The site on ribosome-associated protein L7Ae-like protein, from Bacillota, posed a mixed chemical problem. Basic and acidic side chains lay beside aliphatic ones and glycine-containing loops, so a partner had to accommodate charge, nonpolar surface and exposed backbone together. The candidate was a 94-residue minibinder. All structures and binding effects here came from computation, not measurement.

Target sequence: MKELLLDHGMRVVGRKQVLRALSKDEAAEVFLARDGDPFIAREIREAAGKAGVPVTDAESMAQLGRACGIEVGASVAASLKISN

Starting binder: SEIREAARAALEILREMRELGDNVDYDEFADEAEAIAAEFEENSIGARIVKLLADLASVYGDRIEPKDPEELVRAFKRAFKRDFGIDFEAAVNQ

Structure prediction before any mutation:
């Protein structure tokens, strides 16, 4: 799991925030928890595919939440592109 | 203090969520928290405190299970203590 997910300035978490980052072409990589809501997963995969952004599966919502440094399981997160 | 200022801002958001109960729009509160975090210097302790709440609200809103703002409040207090080393109640009064 990427260390960048711990840096709040270098990642976003949650369905709305990830979709927003994808629409603005700000996401570098998307992470989806295998045990998350399948509706969210389908929506995120479609948006990531349209944006040309790779999707990496996380083993669980608990693991992804820990990778992001939060106390609640996360269904989706995205690392952000480094600006020039 | 910046810690007290940020903790009190987070407390106000948490109070609003608790008042709304089942009517909480977690994405809208996450956006509010992000806007408040932007009022602090980038990467400051104050920004990090408020962004913790923004992150928790964002991911908590995605769950399928019934949502209870009190559960999010407890999770925030645990995460706050873990990340910043002091009790949230103490920070509010610092």

In the starting model, binder helix 2 placed Asp27 and Asp31 by target Lys16. Helix 3 carried Asp55, Leu56, Ser58, Val59 and Asp62 across the surface around target Val13 and Val72. From helix 4, Arg78 and Arg82 paired with target Glu71. This binder was the first incumbent, meaning the best design so far, on which each new design was built.

The first design, with tyrosine in place of Val59 and histidine in place of Arg82, was predicted to reduce affinity greatly. Val59 had nestled among target Val13, Ile70, Val72 and Ala74, while Arg82 held target Glu71 and the Gly69 backbone. The variant could not be placed reliably, so crowding by the ring and loss of the salt bridge remained conjectures.

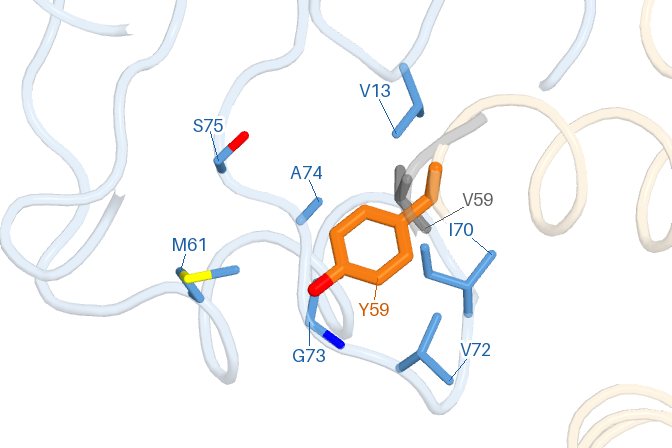
Tyrosine (orange) in place of Val59 (gray), with target residues including Val13, Ile70, Val72 and Ala74 in blue. The close-ups each come from a single predicted structure, whose polar contacts are dashed; some don't hold up in repeat predictions, and the text doesn't count them.

In the design with glutamate in place of Asp31, isoleucine in place of both Leu52 and Tyr60, and aspartate in place of Ala75, the modelled interaction was preserved. Glu31 kept the salt bridges to target Lys16 and Arg20, though not the hydrogen bond to Gln17. Asp75 met target Val72, and the isoleucines made little contact. A tie left the incumbent in place.

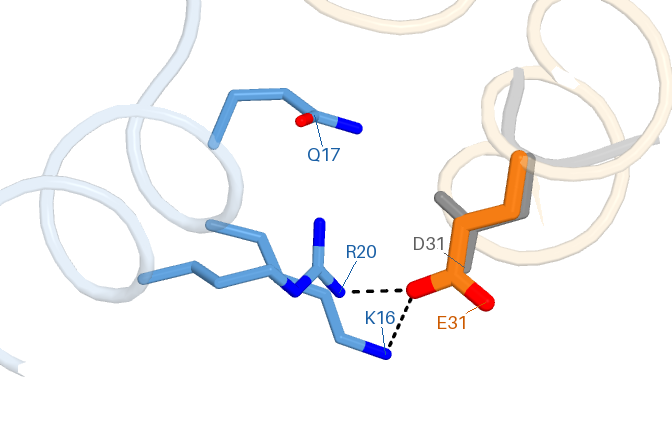
Glutamate in place of Asp31, with target Lys16, Gln17 and Arg20.

When introduced together, arginine in place of Asp31, aspartate in place of Asn43, isoleucine in place of Val59 and alanine in place of Ile64 severely impaired predicted binding. Arg31 forfeited the salt bridges and lay near target Arg20, while Asp43 approached target Asp7, suggesting repulsion at both sites. Ile59 lost target Val72 and Ala64 lost target Asp37, so blame could not be assigned singly.

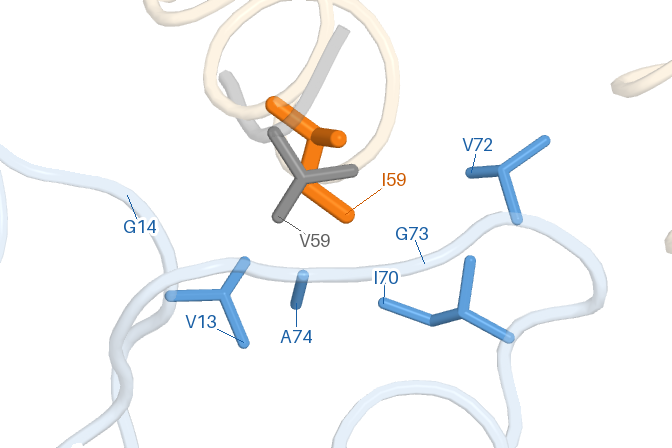
Isoleucine in place of Val59, with target Val13, Ile70, Val72 and Ala74.

With lysine in place of Asp31 alone, the computed verdict was impairment. Lysine found no lasting contact where aspartate had bridged target Lys16 and Arg20, and binder Ile64 left target Asp37. Binder Asp27 gained a salt bridge to that same target lysine, but the basic patch apparently still favored an acid at position 31.

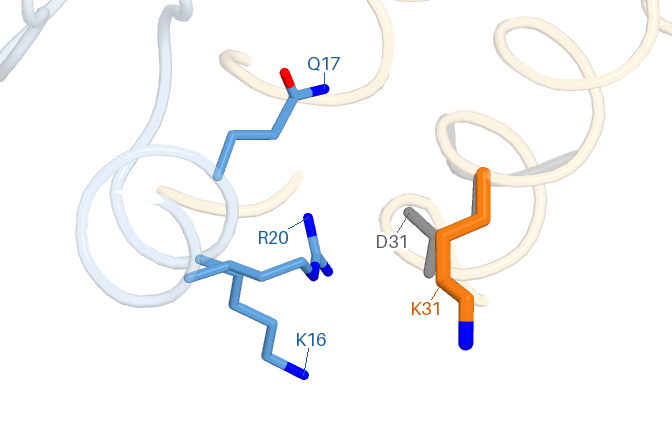
Lysine in place of Asp31, with target Lys16, Gln17 and Arg20.

For predicted binding, aspartate in place of Ser58 with leucine in place of Asp83 was a step backward. Serine's hydrogen bond to the target Val13 backbone gave way to one with the Gln17 backbone. Asp58 also rested against target Gly14 and Lys16, while binder Asp62 lost its contact with that glycine, perhaps displaced by the larger neighbor. Position 83 only grazed target Gly69 in either form.

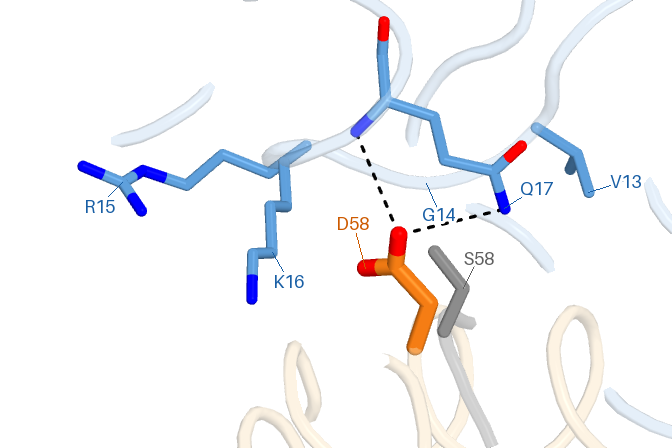
Aspartate in place of Ser58, with target Val13 through Gln17.

Predicted affinity with alanine in place of Asp55 and arginine in place of Ala79 turned out much lower. Asp55 had hydrogen-bonded to target His8, paired with Arg11 and leaned on Val13, whereas alanine scarcely reached the surface. Arg79 gained a hydrogen bond to the target Gly69 backbone, which seemingly could not offset the missing carboxylate.

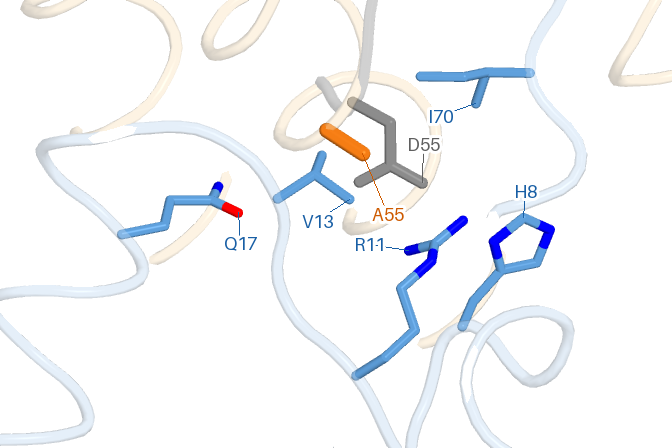
Alanine in place of Asp55, with target His8, Arg11 and Val13.

Phenylalanine in place of both Leu56 and Tyr60 was predicted to preserve the incumbent's affinity. Phe56 added target Ile70 to the existing Val72 contact, and Phe60 engaged that valine more fully than tyrosine had. Binder Asp31 and Ser58 lost their hydrogen bonds to the target, possibly cancelling the extra packing. The pair was not kept.

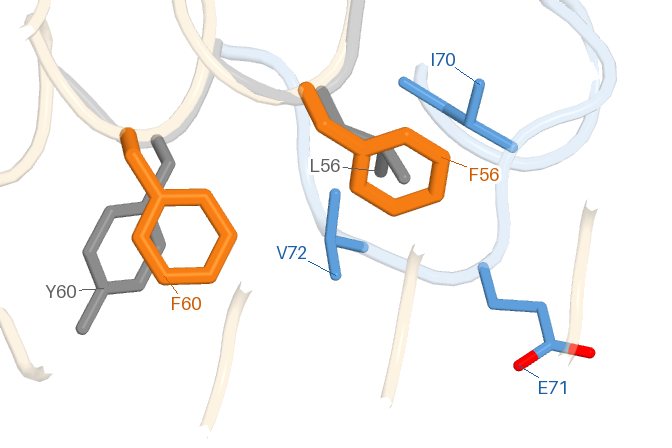
Phenylalanine in place of Leu56 and Tyr60, with target Ile70, Glu71 and Val72.

In the design with isoleucine in place of Glu28, alanine in place of Val59, glutamate in place of Ile64 and phenylalanine in place of Ala79, the modelled interaction was greatly weakened. Ala59 only brushed the nonpolar patch that valine had filled, and Glu64 brought negative charge near target Asp37. Either could have outweighed the new packing of Phe79 against target Ile70 and Glu71. Position 28 stayed off the interface.

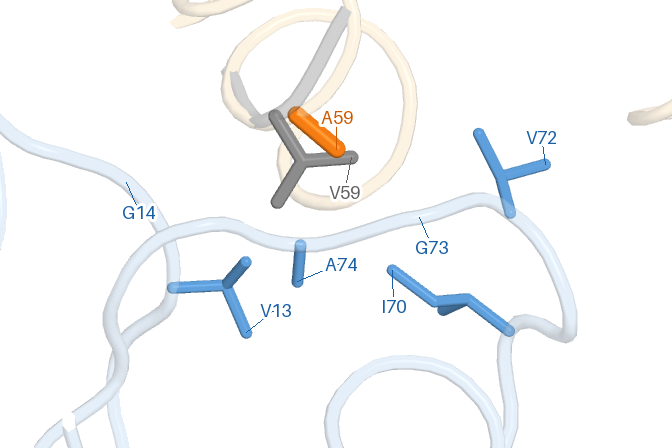
Alanine in place of Val59, with target Val13, Ile70, Val72 and Gly73.

Introduced alone, valine in place of Leu56 had no appreciable effect on predicted binding and was not adopted. Both side chains lay against target Val72. Together with the phenylalanine design, this suggested that position 56 tolerated hydrophobic residues of several sizes.

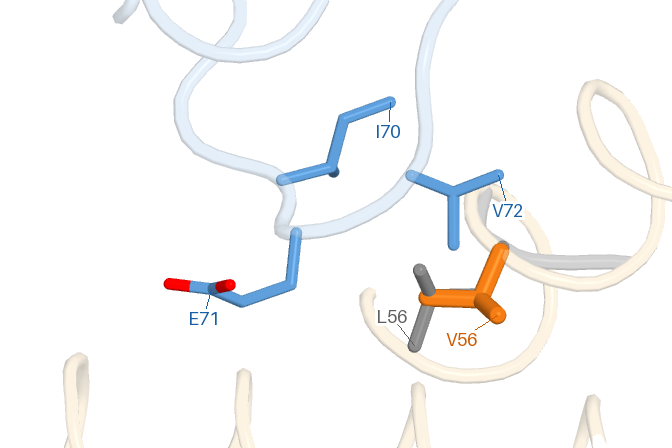
Valine in place of Leu56, with target Ile70, Glu71 and Val72.

With glutamate in place of Asp55 and aspartate in place of Ser58, the computed verdict was weaker binding. Glu55 retained target Arg11 and Val13 but lost the His8 hydrogen bond. Asp58 again abandoned the target Val13 backbone, this time for that of Lys16. Binder Asp31 lost target Arg20, and binder Asp62 again lost target Gly14, a recurrence that cast suspicion on Asp58 without isolating it.

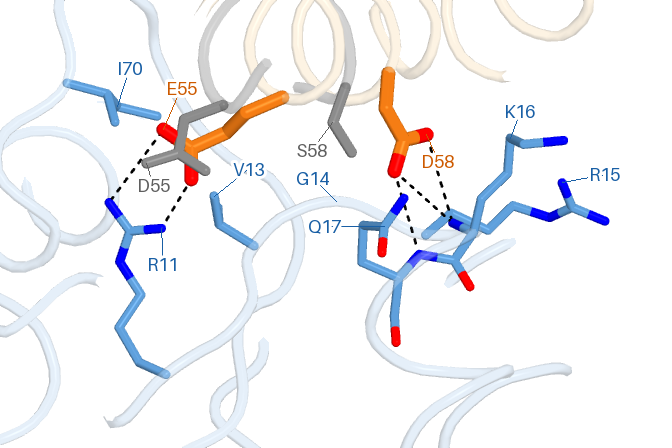
Glutamate in place of Asp55 and aspartate in place of Ser58, with target Arg11, Val13, Gly14 and Lys16.

In terms of modelled binding, glutamine in place of Asp27 was a setback. Both residues lay against target Lys16, although binder Asp31 lost its hydrogen bond to target Gln17. Removing a negative charge beside the basic patch was a plausible cause, since electrostatic attraction does not require a direct salt bridge.

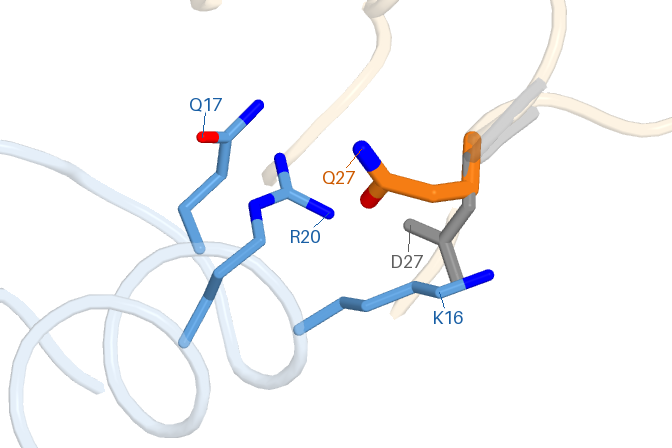
Glutamine in place of Asp27, with target Lys16, Gln17 and Arg20.

Computed affinity with lysine in place of Asp55 and leucine in place of Ala79 came out lower. Lys55 reached target Ile70 but set a positive charge beside Arg11, where there had been a salt bridge. Leu79 settled against target Ile70 and Glu71, and any benefit from that was presumably masked by the charge reversal.

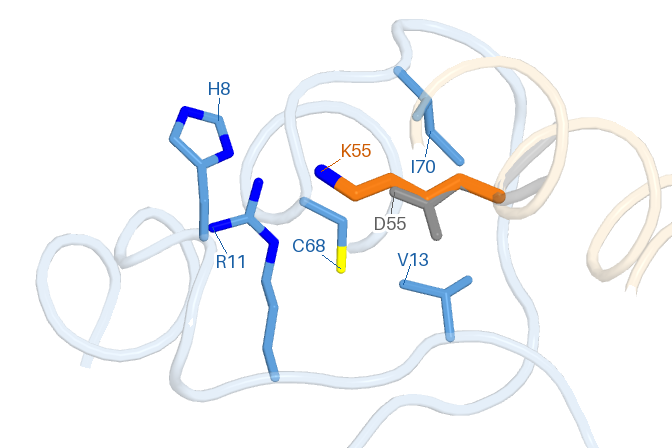
Lysine in place of Asp55, with target His8, Arg11, Val13 and Ile70.

Methionine in place of Ala79 was predicted to enhance affinity over the incumbent, still the starting binder. Alanine had hardly reached target Glu71, whereas the long, flexible methionine covered both Ile70 and Glu71, probably burying more nonpolar surface. The hydrogen bond from binder Asp31 to target Gln17 disappeared here too, so it appeared dispensable. This design became the incumbent.

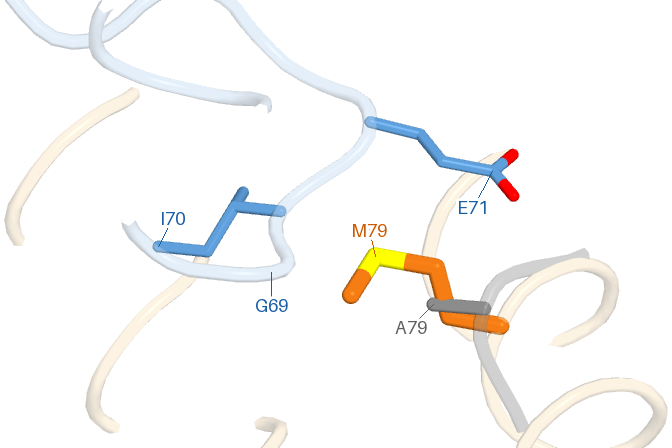
Methionine in place of Ala79, with target Gly69, Ile70 and Glu71.

When introduced into that binder, phenylalanine in place of Asp55 sharply impaired predicted binding. No trustworthy arrangement of the complex emerged. An aromatic ring could not reproduce the aspartate's hydrogen bond to target His8 or its salt bridge to Arg11, an explanation consistent with the alanine and lysine designs.

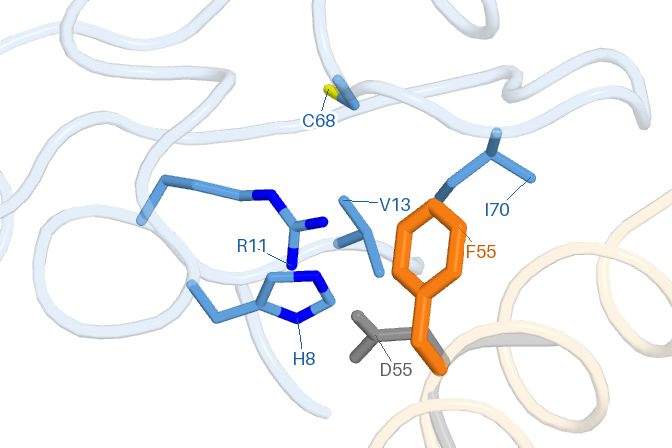
Phenylalanine in place of Asp55, laid onto the earlier design's pose, with target His8, Arg11 and Val13.

With proline in place of Glu41, glycine in place of Lys51, alanine in place of Ser58 and phenylalanine in place of Tyr60, the computed verdict was improvement. Ala58 traded serine's hydrogen bond for packing against target Val13 and Gln17, and Phe60 closed onto target Val72. Gly51 came just within reach of target His8, while Pro41 stayed clear. Better nonpolar fit was a reasonable reading, although no single replacement could be credited, and Phe60 had earlier featured in a tie. All four were carried forward.

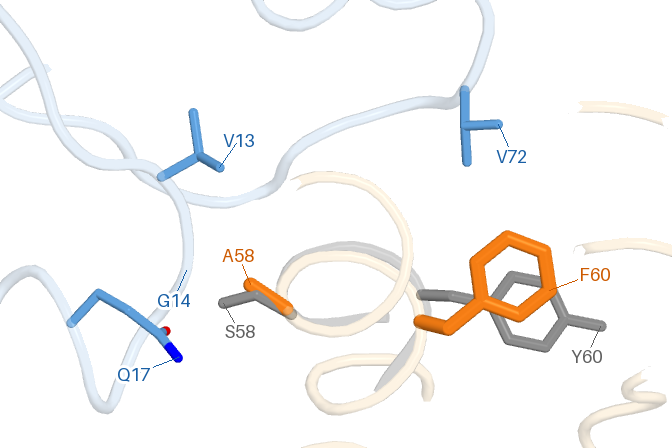
Alanine in place of Ser58 and phenylalanine in place of Tyr60, with target Val13, Gln17 and Val72.

Leucine in place of Ala30, glutamate in place of Asp55, valine in place of Arg78 and phenylalanine in place of Arg82 together marked a step backward in predicted binding. Leu30 gained packing against target Lys16 and Gln17, and Glu55 kept the aspartate's partners. However, the arginines' salt bridges to target Glu71 vanished, as did the hydrogen bond to the Gly69 backbone, and binder Asp31 lost target Arg20. These polar losses likely dominated.

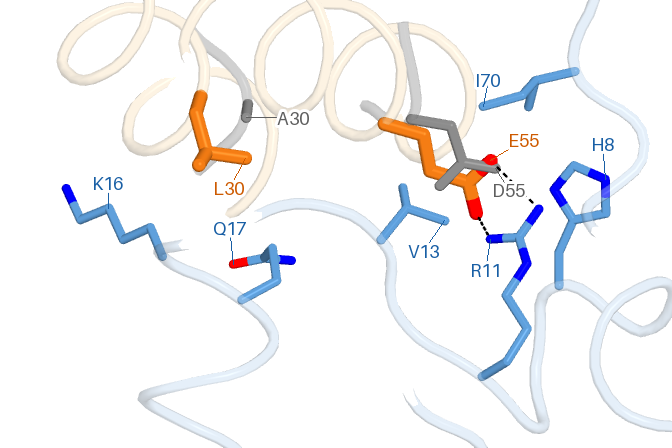
Glutamate in place of Asp55 and leucine in place of Ala30, with target His8, Arg11, Lys16 and Gln17.

Predicted affinity with leucine in place of Val50 and alanine in place of Arg63 turned out higher, and both replacements joined the incumbent. Neither new residue held a persistent target contact, and the loop arginine had only skimmed target Val72. Binder Glu34 gained a hydrogen bond to target His8, but contacts at the replaced positions did not explain the result.

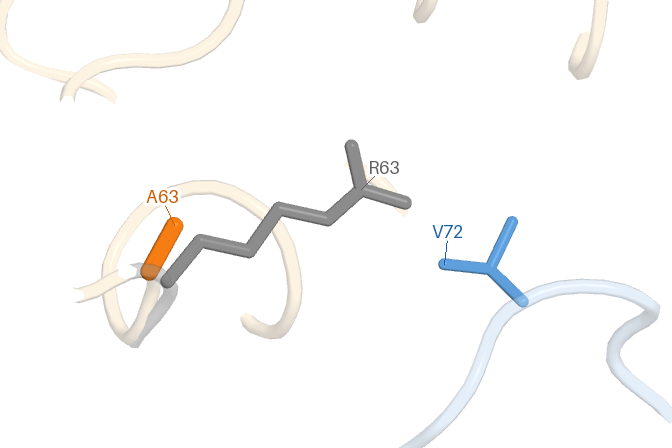
Alanine in place of Arg63, with target Val72.

Proline in place of Ile64 was expected to leave affinity about level with the incumbent. This loop position lost its contact with target Asp37 at no evident cost, suggesting that the contact contributed little. The proline was not kept.

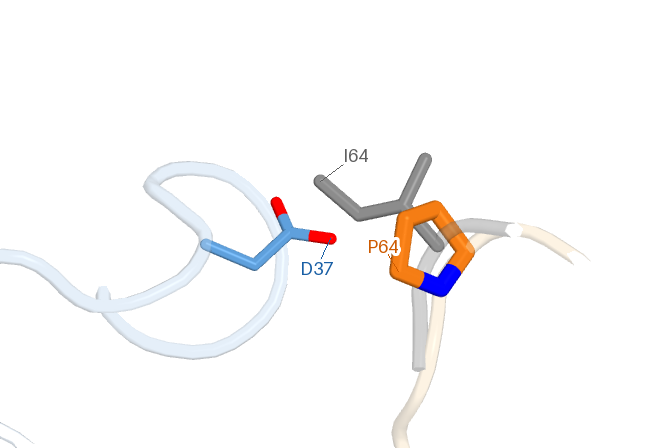
Proline in place of Ile64, with target Asp37.

The best design overall therefore carried Pro41, Leu50, Gly51, Ala58, Phe60, Ala63 and Met79. It was predicted to bind far better than the starting binder, and its interface was modelled with confidence.

Final binder: SEIREAARAALEILREMRELGDNVDYDEFADEAEAIAAEFPENSIGARILGLLADLAAVFGDAIEPKDPEELVRAFKRMFKRDFGIDFEAAVNQ

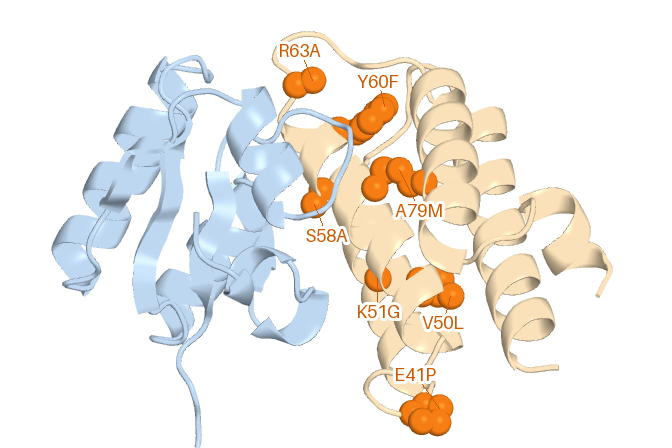
The whole final complex, with the target pale blue, the binder pale orange and side chains that differ from the start as orange spheres.

Taken together, the predictions favored a nonpolar center flanked by complementary charges. At the center, binder Val59 fitted among target Val13, Ile70, Val72 and Ala74, supported by a small Ala58 and by hydrophobic residues at 56 and 60. Methionine at 79 extended that packing over target Ile70 and Glu71, and was the only gain traced to a single replacement. On the flanks, the models favored binder acids at 27 and 31 for the target's Lys16 and Arg20 patch, aspartate at 55 for target His8 and Arg11, and arginines at 78 and 82 for target Glu71. Binder Glu34 and the Gly51 backbone also hydrogen-bonded to target His8, and binder Asp62, never varied, bonded to target Ser75 and the Arg15 backbone.

The predictions disfavored removing or reversing the negative charge at binder positions 27, 31 and 55. Designs that resized Val59, put aspartate at 58 or gave up Arg82 also fared worse, although each carried other replacements as well.